The starting design was an antibody Fv, a pair of heavy and light variable domains, set against a largely helical face of a DUF4287 domain-containing protein from an unclassified Sphingopyxis. Nothing was measured at the bench: every structure and every effect on binding here is a model's prediction.

Target sequence: MMSFQAYLNNVEAKTGKSADELKAIAIDAGLADATGLAPGVKPGAVIDWLKRDFDLGHGHAMSIVAYIKGKRS

Starting design: VH: QVQLKQSGAELVRPGASVKLSCKASGYDFNDYFHNWLKKRPGQGLEWIARILLFFDIIYYNENFKDKATLTAEKSSSNVYMQLSSLTSEDSAVYFCAREEFIEGVNRYKGLDVWGTGTTVTVSS VL: DIVMTQSQKFMSTSGGDRVSITCKTSQNVKNSLAWFQQKPGQSPKLLIYSASIRHTGVSDRFTGSGSGTEFIFTISYAQSEDLADYFCHQYNPTTQTFGAGTKLELK

Co-folded model of the target and the binder:
């Protein structure tokens, strides 16, 4: 399995957006806040949104959910 | 050599809780999804939840969010599922199964390695 | 949830015949569809994933086809060891669902 940073680098290459930018978009969409997923929002909903709107594969979408939840390494 | 070993059968009373275990061997446990599934006679399989430790992500089927809780112990390569507030509807065989994960533009693979199942019987 | 429909609960074989099982999904799952075999008292065995890719060690008598919402699983010539339950499984959204199964029996 690739490193966590490699996942984030691939996400940026695929979407043109950094993990920070995708988190900001998720916050604007009501899916997240500064500390994690918004209340009542499930990881699956965010993953499906990332796959649908940003054309990410499942693993890359999961890396962004992990980033939103605070994973950095 | 790749295998999932599940804990033994459980006979429990209504209202109790039970904790089932699934031990992985022969592979890096953190790099795979581990799923829990329910099978009752005459019914299809029901997916309960899955966990991927690499990303610290747990997905629950909405129908099981108040019934099942997944945890894991990295040092022993164990995944656990606790079932709470047991009723006769919880009597079933419970399987754990791993799900291979492929990176990049890779697609999900199916559930390729299964445990032998743990029978839970809830008796009044 | 994505509903998985296997329209035939039972199918019969005399041996040596071609058997086809259909799985319809309530939403587009692209190619994220697997087929399993389960015999009594055993855990399920993965046969086909990604709609059409045989899992390692699975006989080429087993094939899968389709995409989107309609999928077909085929046994090219059925043998006595193929008597089992067969069910489809979707894994495209983050929740997973299973077909109720089709039992292959002797005529």
């Amino acid at each position: 399995m690739m490193s966590f940073q490699a996942y984030l680098n691939n996400v940026e290459a695929k979407t043109g957006k950094s993990a920070d930018e995708l988190k900001a978009i998720a916050i604007d969409a009501g899916l997240a806040d500064a500390t994690g997923l918004a209340p009542g929002v499930k990881p699956g909903a965010v993953i499906d949104w990332l796959k649908r709107d940003f054309d990410l594969g499942h693993g890359h979408a999961m890396s962004i959910v992990a980033y939103i939840k605070g994973k950095r390494s | 050599q790749v295998q999932l070993k599940q804990s033994g059968a459980e006979l429990v009373r209504p209202g109790a809780s039970v904790k089932l275990s699934c031990k992985a061997s022969g592979y890096d446990f953190n790099d795979y999804f581990h799923n829990w599934l329910k099978k009752r006679p005459g019914q299809g399989l029901e997916w309960i939840a899955r966990i991927l430790l690499f990303f610290d992500i747990i997905y629950y089927n909405e129908n099981f969010k108040d019934k099942a809780t997944l945890t894991a112990e990295k040092s022993s390569s164990n995944v656990y599922m606790q079932l709470s507030s047991l009723t006769s509807e919880d009597s079933a065989v419970y399987f754990c199964a791993r799900e291979e994960f492929i990176e990049g533009v890779n697609r999900y693979k199916g559930l390729d390695v299964w445990g032998t199942g743990t029978t839970v019987t809830v008796s009044s | 949830d994505i509903v998985m429909t296997q329209s035939q609960k039972f199918m019969s074989t005399s041996g040596g015949d071609r058997v086809s099982i259909t799985c319809k999904t309530s939403q587009n799952v692209k190619n994220s569809l697997a087929w399993f075999q389960q015999k009594p008292g055993q855990s399920p065995k993965l046969l086909i994933y990604s709609a059409s890719i045989r899992h390692t060690g699975v006989s080429d008598r087993f094939t899968g086809s389709g995409s989107g919402t309609e999928f077909i699983f085929t046994i090219s010539y059925a043998q006595s060891e193929d008597l089992a339950d067969y069910f489809c499984h979707q894994y495209n959204p983050t929740t997973q669902t299973f077909g109720a199964g089709t039992k292959l029996e002797l005529k």

Numbering runs sequentially along each chain and follows no antibody scheme. Binder residues are labelled heavy or light, and unlabelled residues belong to the target.

The second heavy loop, CDR-H2, lay across a mostly hydrophobic surface. Heavy Phe54 and Phe55 met Phe4 and Tyr7, while heavy Leu52, Phe55, Ile57 and Tyr59 gathered around Met62. From CDR-H3, heavy Phe101 and Glu103 reached the target's N-terminus. The light chain contributed little, with light Thr94 resting against Ile47.

For binding to the target, heavy N106D + light P93G was predicted to be beneficial. Neither asparagine nor aspartate at heavy 106 held a steady contact, and replacing light Pro93 removed only a glancing touch on Asp48. Glycine may have let CDR-L3 relax, but the contacts did not explain the gain. Both substitutions were kept, and this variant became the incumbent, the best design so far.

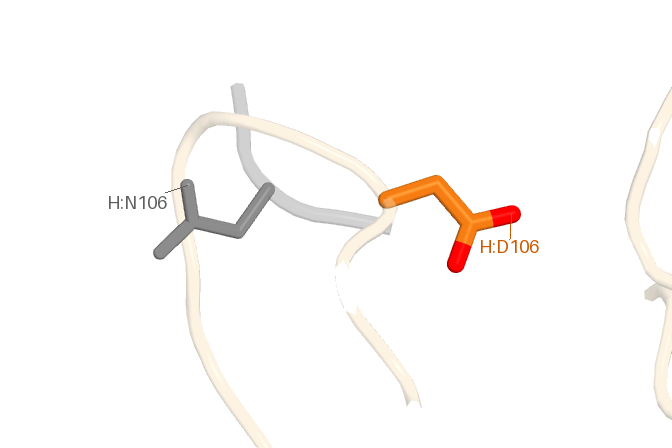
Heavy N106D, with the old binder laid onto the new pose, the old side chain gray and the new one orange; target residues, blue in close-ups, are too distant to appear here. Only one of the repeated predictions is pictured each time, with dashes for its possible hydrogen bonds; some don't hold up in repeat predictions, and the text doesn't count them.

From what the model said, heavy G104K + light T94S likely diminished binding. Light Thr94 had only grazed Gly44 in the incumbent, whereas serine hydrogen-bonded to the Gly44 backbone and to Asp48, and lay against Ile47. Heavy 104 had no lasting contact before or after. Losing a flexible glycine or adding a charge in CDR-H3 may have outweighed the new bonds, and the pair was dropped.

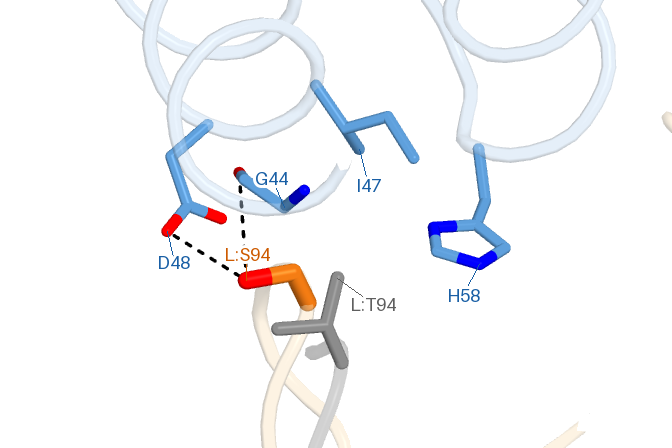
Light T94S beside target Gly44, Ile47, Asp48 and His58.

When heavy F55A + D56Q was introduced into the incumbent, predicted binding declined sharply. The heavy Phe55 ring had nestled among Phe4, Tyr7, Met62, Ser63 and Ala66, and the backbone of heavy Asp56 had hydrogen-bonded to Lys69. The variant could not be placed reliably, so its contacts were unknown. Alanine would presumably leave most of the ring's space empty.

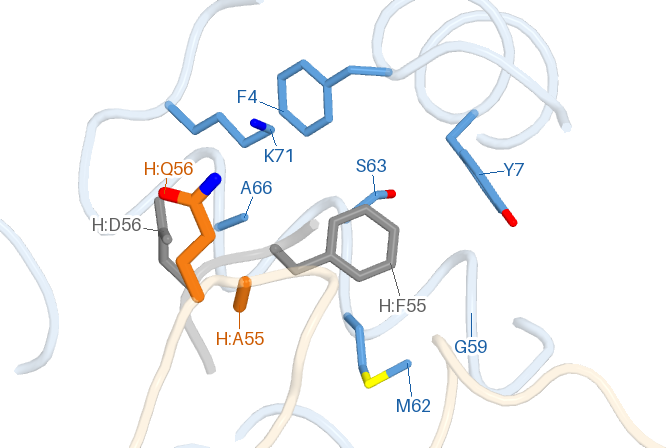
Heavy F55A + D56Q with target residues including Phe4, Tyr7, Met62 and Lys71.

The heavy F55L + light T94L variant was predicted to engage the target far less strongly than the incumbent did. Again, no trustworthy pose emerged. Leucine at heavy 55 kept the hydrophobic character but lacked the flat ring, while at light 94 it put a larger, nonpolar group where threonine had skimmed Gly44. Either could have upset the fit.

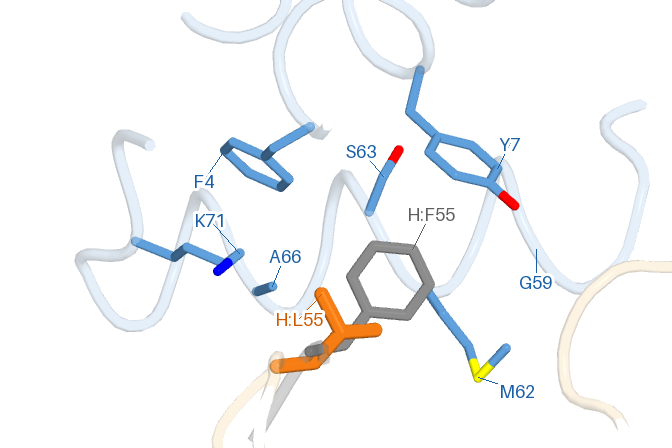
Heavy F55L, laid onto the earlier design's pose, among target residues including Phe4, Tyr7, Met62 and Ala66.

The heavy K109I + light G93E variant was compared with the incumbent, and its predicted binding was judged worse. Heavy 109 had no steady contact in either form. The new light glutamate brushed Asp48 and Lys51, where repulsion from the acid may have offset attraction to the lysine. Some contacts formed elsewhere, but heavy Asp56 lost its bond to Lys69 and heavy Phe101 left Met62.

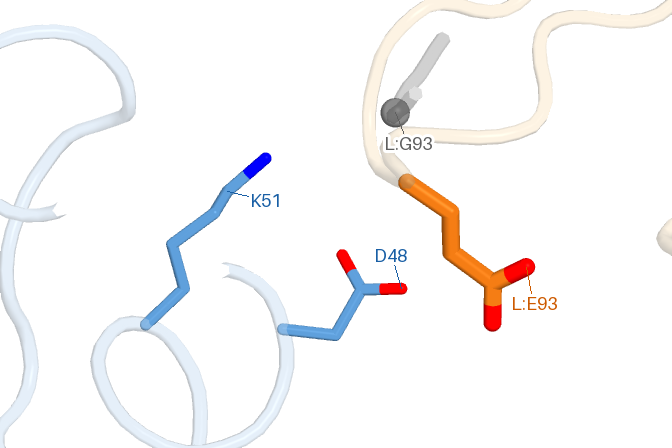
Light G93E near target Asp48 and Lys51.

For modelled binding, heavy L52W + E103D was strongly detrimental. Tryptophan extended the reach of heavy 52 from Met62 to Tyr7 and Gly59, while heavy Phe101 lost Met1 and Met62, which suggested crowding. The shorter acid at heavy 103 gave up Tyr7 and a hydrogen bond to His60, bonding to the backbone of Met1 and Met2 instead. The cost could not be assigned to either substitution alone.

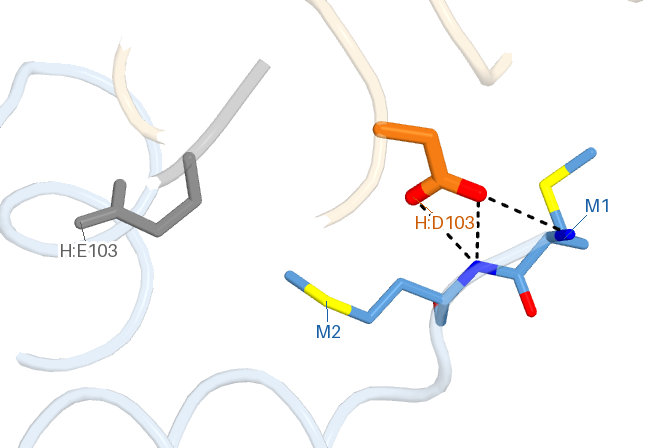
Heavy E103D with target Met1 and Met2, the old binder laid onto the new pose.

According to the model, heavy L52A + I57L likely enhanced binding by a large margin. Alanine at heavy 52 still touched Met62. Leucine at heavy 57 kept Met62 and Val65 and added Lys69, although heavy Asp56 lost its bond to that lysine and heavy Phe101 again left Met62. Across the interface, light Asn92 gained a backbone hydrogen bond to Lys51, and light Thr94 bonded to Asp48.

Less bulk at one position and different branching at the other may have let the whole Fv settle more favorably, though their shares could not be separated. Both substitutions passed into the new incumbent.

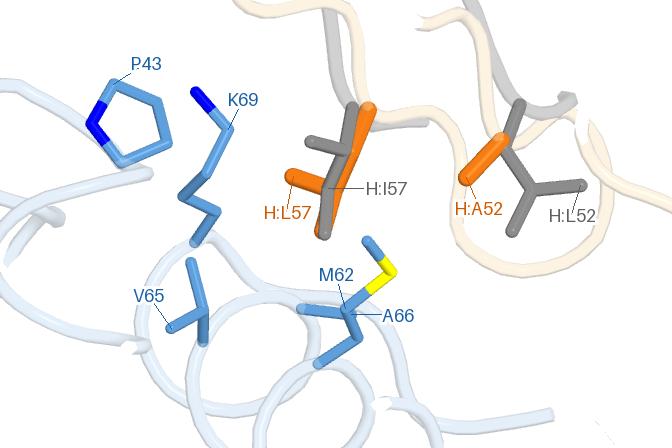
Heavy L52A + I57L with target Pro43, Met62, Val65, Ala66 and Lys69.

With heavy F55V + L57I introduced, computed binding fell steeply. Valine at heavy 55 retained Met62 and Ala66 but no longer reached Phe4, Tyr7, Gly59 or Ser63. Restoring isoleucine at heavy 57 lost Lys69, and heavy Tyr59 shifted from Ile47 and Met62 toward Gly44. Both new side chains branch close to the backbone and seemed to lack the reach this surface needed.

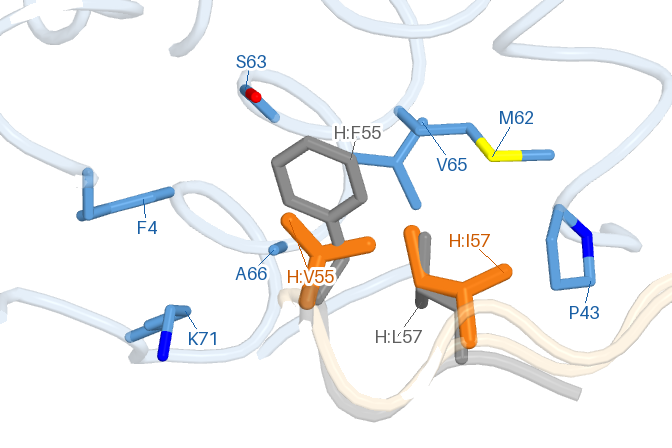
Heavy F55V + L57I with target residues including Phe4, Met62, Val65 and Ala66.

The heavy R50T + E99K variant was expected to engage the target about as strongly as the incumbent did. Heavy Arg50 had faintly contacted His58 and Met62, and heavy Glu99 had just reached His58. Neither replacement held a contact, while heavy Asp106 gained a hydrogen bond to the Gly59 backbone. Apparently little was lost, or the changes balanced out. The incumbent stayed.

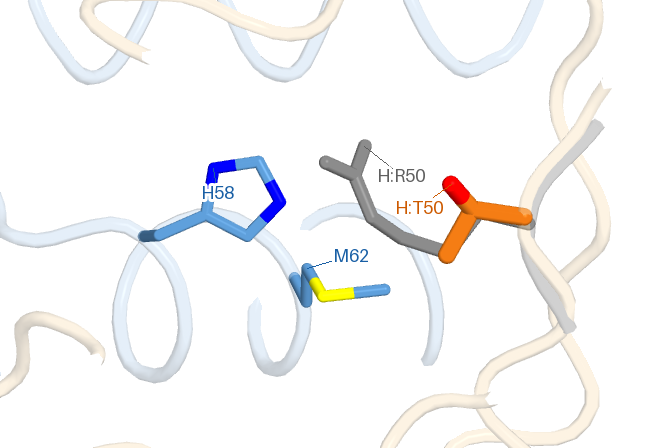
Heavy R50T near target His58 and Met62.

Set against the incumbent, heavy F55L + light G93S was judged worse in predicted binding. Leucine held Phe4, Met62, Ser63 and Ala66 and picked up Lys71, but lost Tyr7 and Gly59. Serine at light 93 skirted Asp48 and Lys51 just as glycine had. That made the missing aromatic ring the likelier cause.

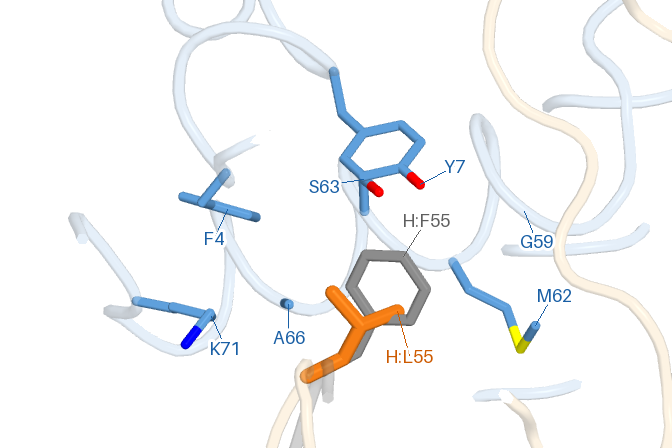
Heavy F55L among target Phe4, Tyr7, Gly59, Met62, Ser63, Ala66 and Lys71.

For binding to the target, heavy F55W + L57Y was predicted to be severely detrimental. The model found no dependable arrangement for the complex, leaving no new contacts to inspect. Heavy Phe55 and Leu57 had both leaned on Met62, so enlarging them together may have overfilled the space around it.

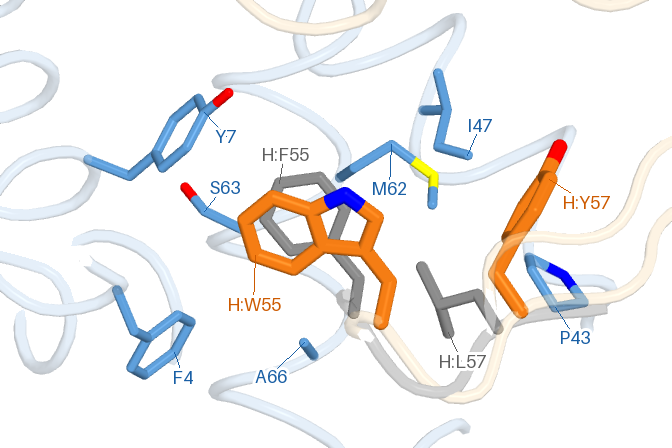
Heavy F55W + L57Y with target residues including Phe4, Tyr7, Pro43, Ile47 and Met62.

The model indicated that heavy F55Y + E103T likely diminished binding greatly. Tyrosine at heavy 55 hydrogen-bonded to Tyr7 and the Gly59 backbone but lost Phe4. Threonine at heavy 103 exchanged a marginal contact with His60 for one with Tyr7, while heavy Phe101 lost Tyr7 and heavy Ala52 lost Met62. Burying a hydroxyl means stripping away its water, and the new bonds may not have repaid that cost or the disturbed packing.

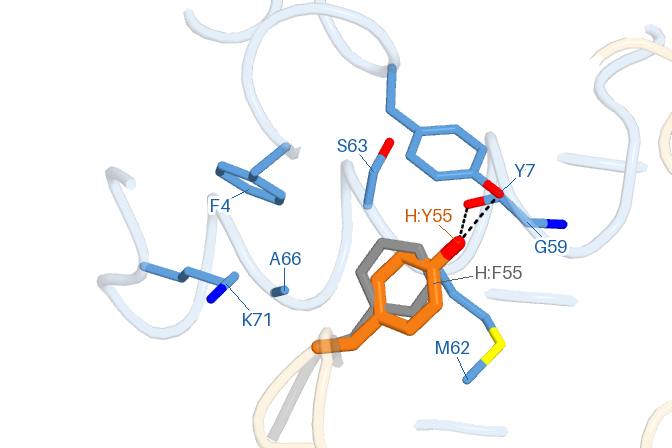
Heavy F55Y with target residues including Phe4, Tyr7, Gly59 and Met62.

When light G93K + T94S was introduced into the incumbent, predicted binding improved. Serine at light 94 gave up threonine's contact with Ile47, preserved the hydrogen bonding to Asp48 and added a bond to the Gly44 backbone. Lysine at light 93 only grazed Asp48, though its positive charge could have suited that acid.

The same serine had appeared in a losing variant alongside heavy G104K, so its value may have depended on its partner or on the surrounding design. Both light substitutions were carried forward.

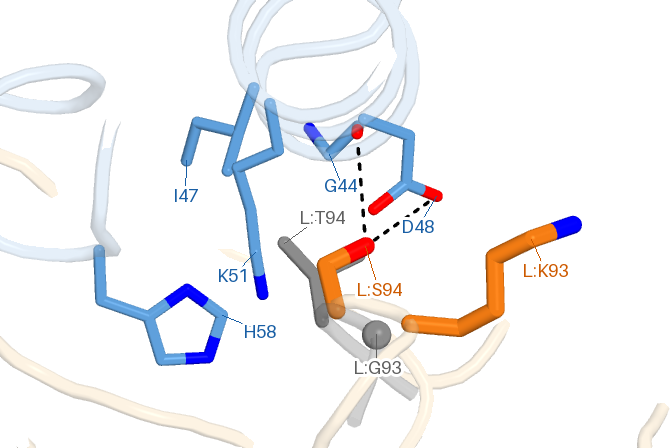
Light G93K + T94S with target Gly44, Ile47, Asp48, Lys51 and His58.

The heavy I58Y + E99H variant was modelled as engaging the target less strongly than the new incumbent did. Tyrosine at heavy 58 stayed at the fringe of Pro43, like isoleucine before it, and histidine at heavy 99 lost the faint contact with His58. Heavy Arg50 left Met62, while heavy Asp106 gained a backbone bond with His58. These small shifts offered no clear explanation.

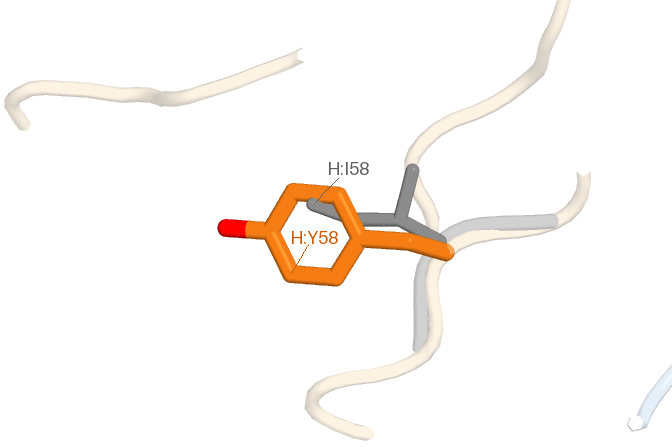
Heavy I58Y, with no target residue near enough to be drawn.

Weighed against the incumbent, heavy F33Y + D56H was judged roughly equivalent in computed binding. Either ring at heavy 33 rested on Met62, and either residue at heavy 56 scarcely reached Lys71. Heavy Arg50 lost Met62 and heavy Phe55 lost Gly59, with no evident net cost. The pair seemed tolerated but was not adopted.

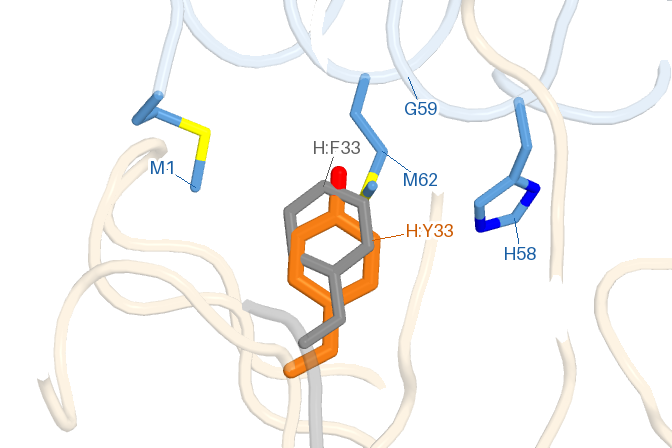
Heavy F33Y with target Met1, His58, Gly59 and Met62.

For predicted binding, heavy E99L + E103Y was detrimental. Heavy Glu103 had lain against Met1 and Met2 and hydrogen-bonded to the Met2 backbone, whereas tyrosine kept only the packing against Met2. Leucine at heavy 99 lost the slight touch on His58. Heavy Tyr108 gained a bond to His58, but heavy Arg50 and Tyr59 both came away from Met62. A looser hold on the N-terminus and Met62 plausibly contributed.

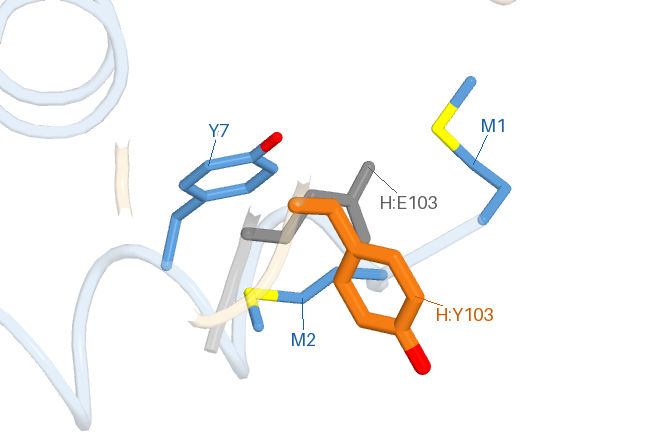
Heavy E103Y with target Met1, Met2 and Tyr7.

The best design overall was therefore the one produced by light G93K + T94S. Relative to the start, it carried heavy L52A + I57L + N106D and light P93K + T94S. Its predicted binding was far better than the starting design's, and its interface was modelled with confidence.

Final design: VH: QVQLKQSGAELVRPGASVKLSCKASGYDFNDYFHNWLKKRPGQGLEWIARIALFFDLIYYNENFKDKATLTAEKSSSNVYMQLSSLTSEDSAVYFCAREEFIEGVDRYKGLDVWGTGTTVTVSS VL: DIVMTQSQKFMSTSGGDRVSITCKTSQNVKNSLAWFQQKPGQSPKLLIYSASIRHTGVSDRFTGSGSGTEFIFTISYAQSEDLADYFCHQYNKSTQTFGAGTKLELK

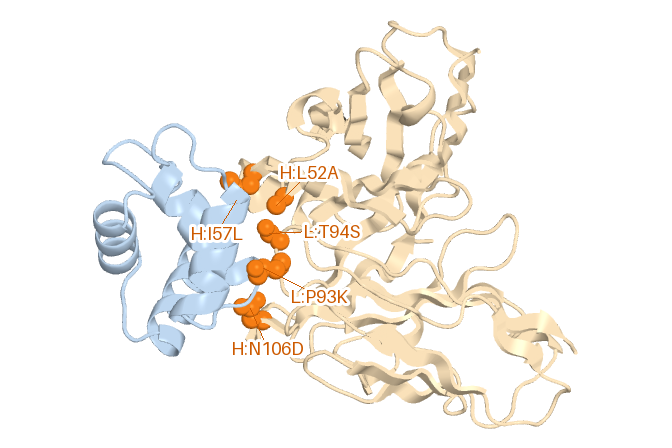
The whole final complex, with the target pale blue, the binder pale orange and the side chains that differ from the start as orange spheres.

The predictions favored a closely fitted hydrophobic center over Phe4, Tyr7, Met62 and Ala66, with phenylalanine at heavy 55. Every variant that replaced it, whether with something smaller, larger or more polar, fared worse, although each also carried another substitution. Beside it, the preferred combination was a small alanine at heavy 52 and a leucine at heavy 57 reaching Val65 and Lys69. Heavy Phe54, Tyr59 and Phe101 supplied further aromatic contacts but were never varied.

Around that center, the predictions favored polar partners. In the final model, heavy Glu103 bonded to the Met2 backbone, heavy Asp106 to Gly57 and His60, and light Ser94 to Gly44 and Asp48, with light Lys93 close to that acid. Heavy 33 and 56 tolerated the pair of substitutions tried there. The things to avoid were losing the heavy Phe55 ring, adding large aromatics at heavy 52 or 57 beside Met62, replacing heavy Glu103, and accepting new hydrogen bonds at the expense of the central hydrophobic fit.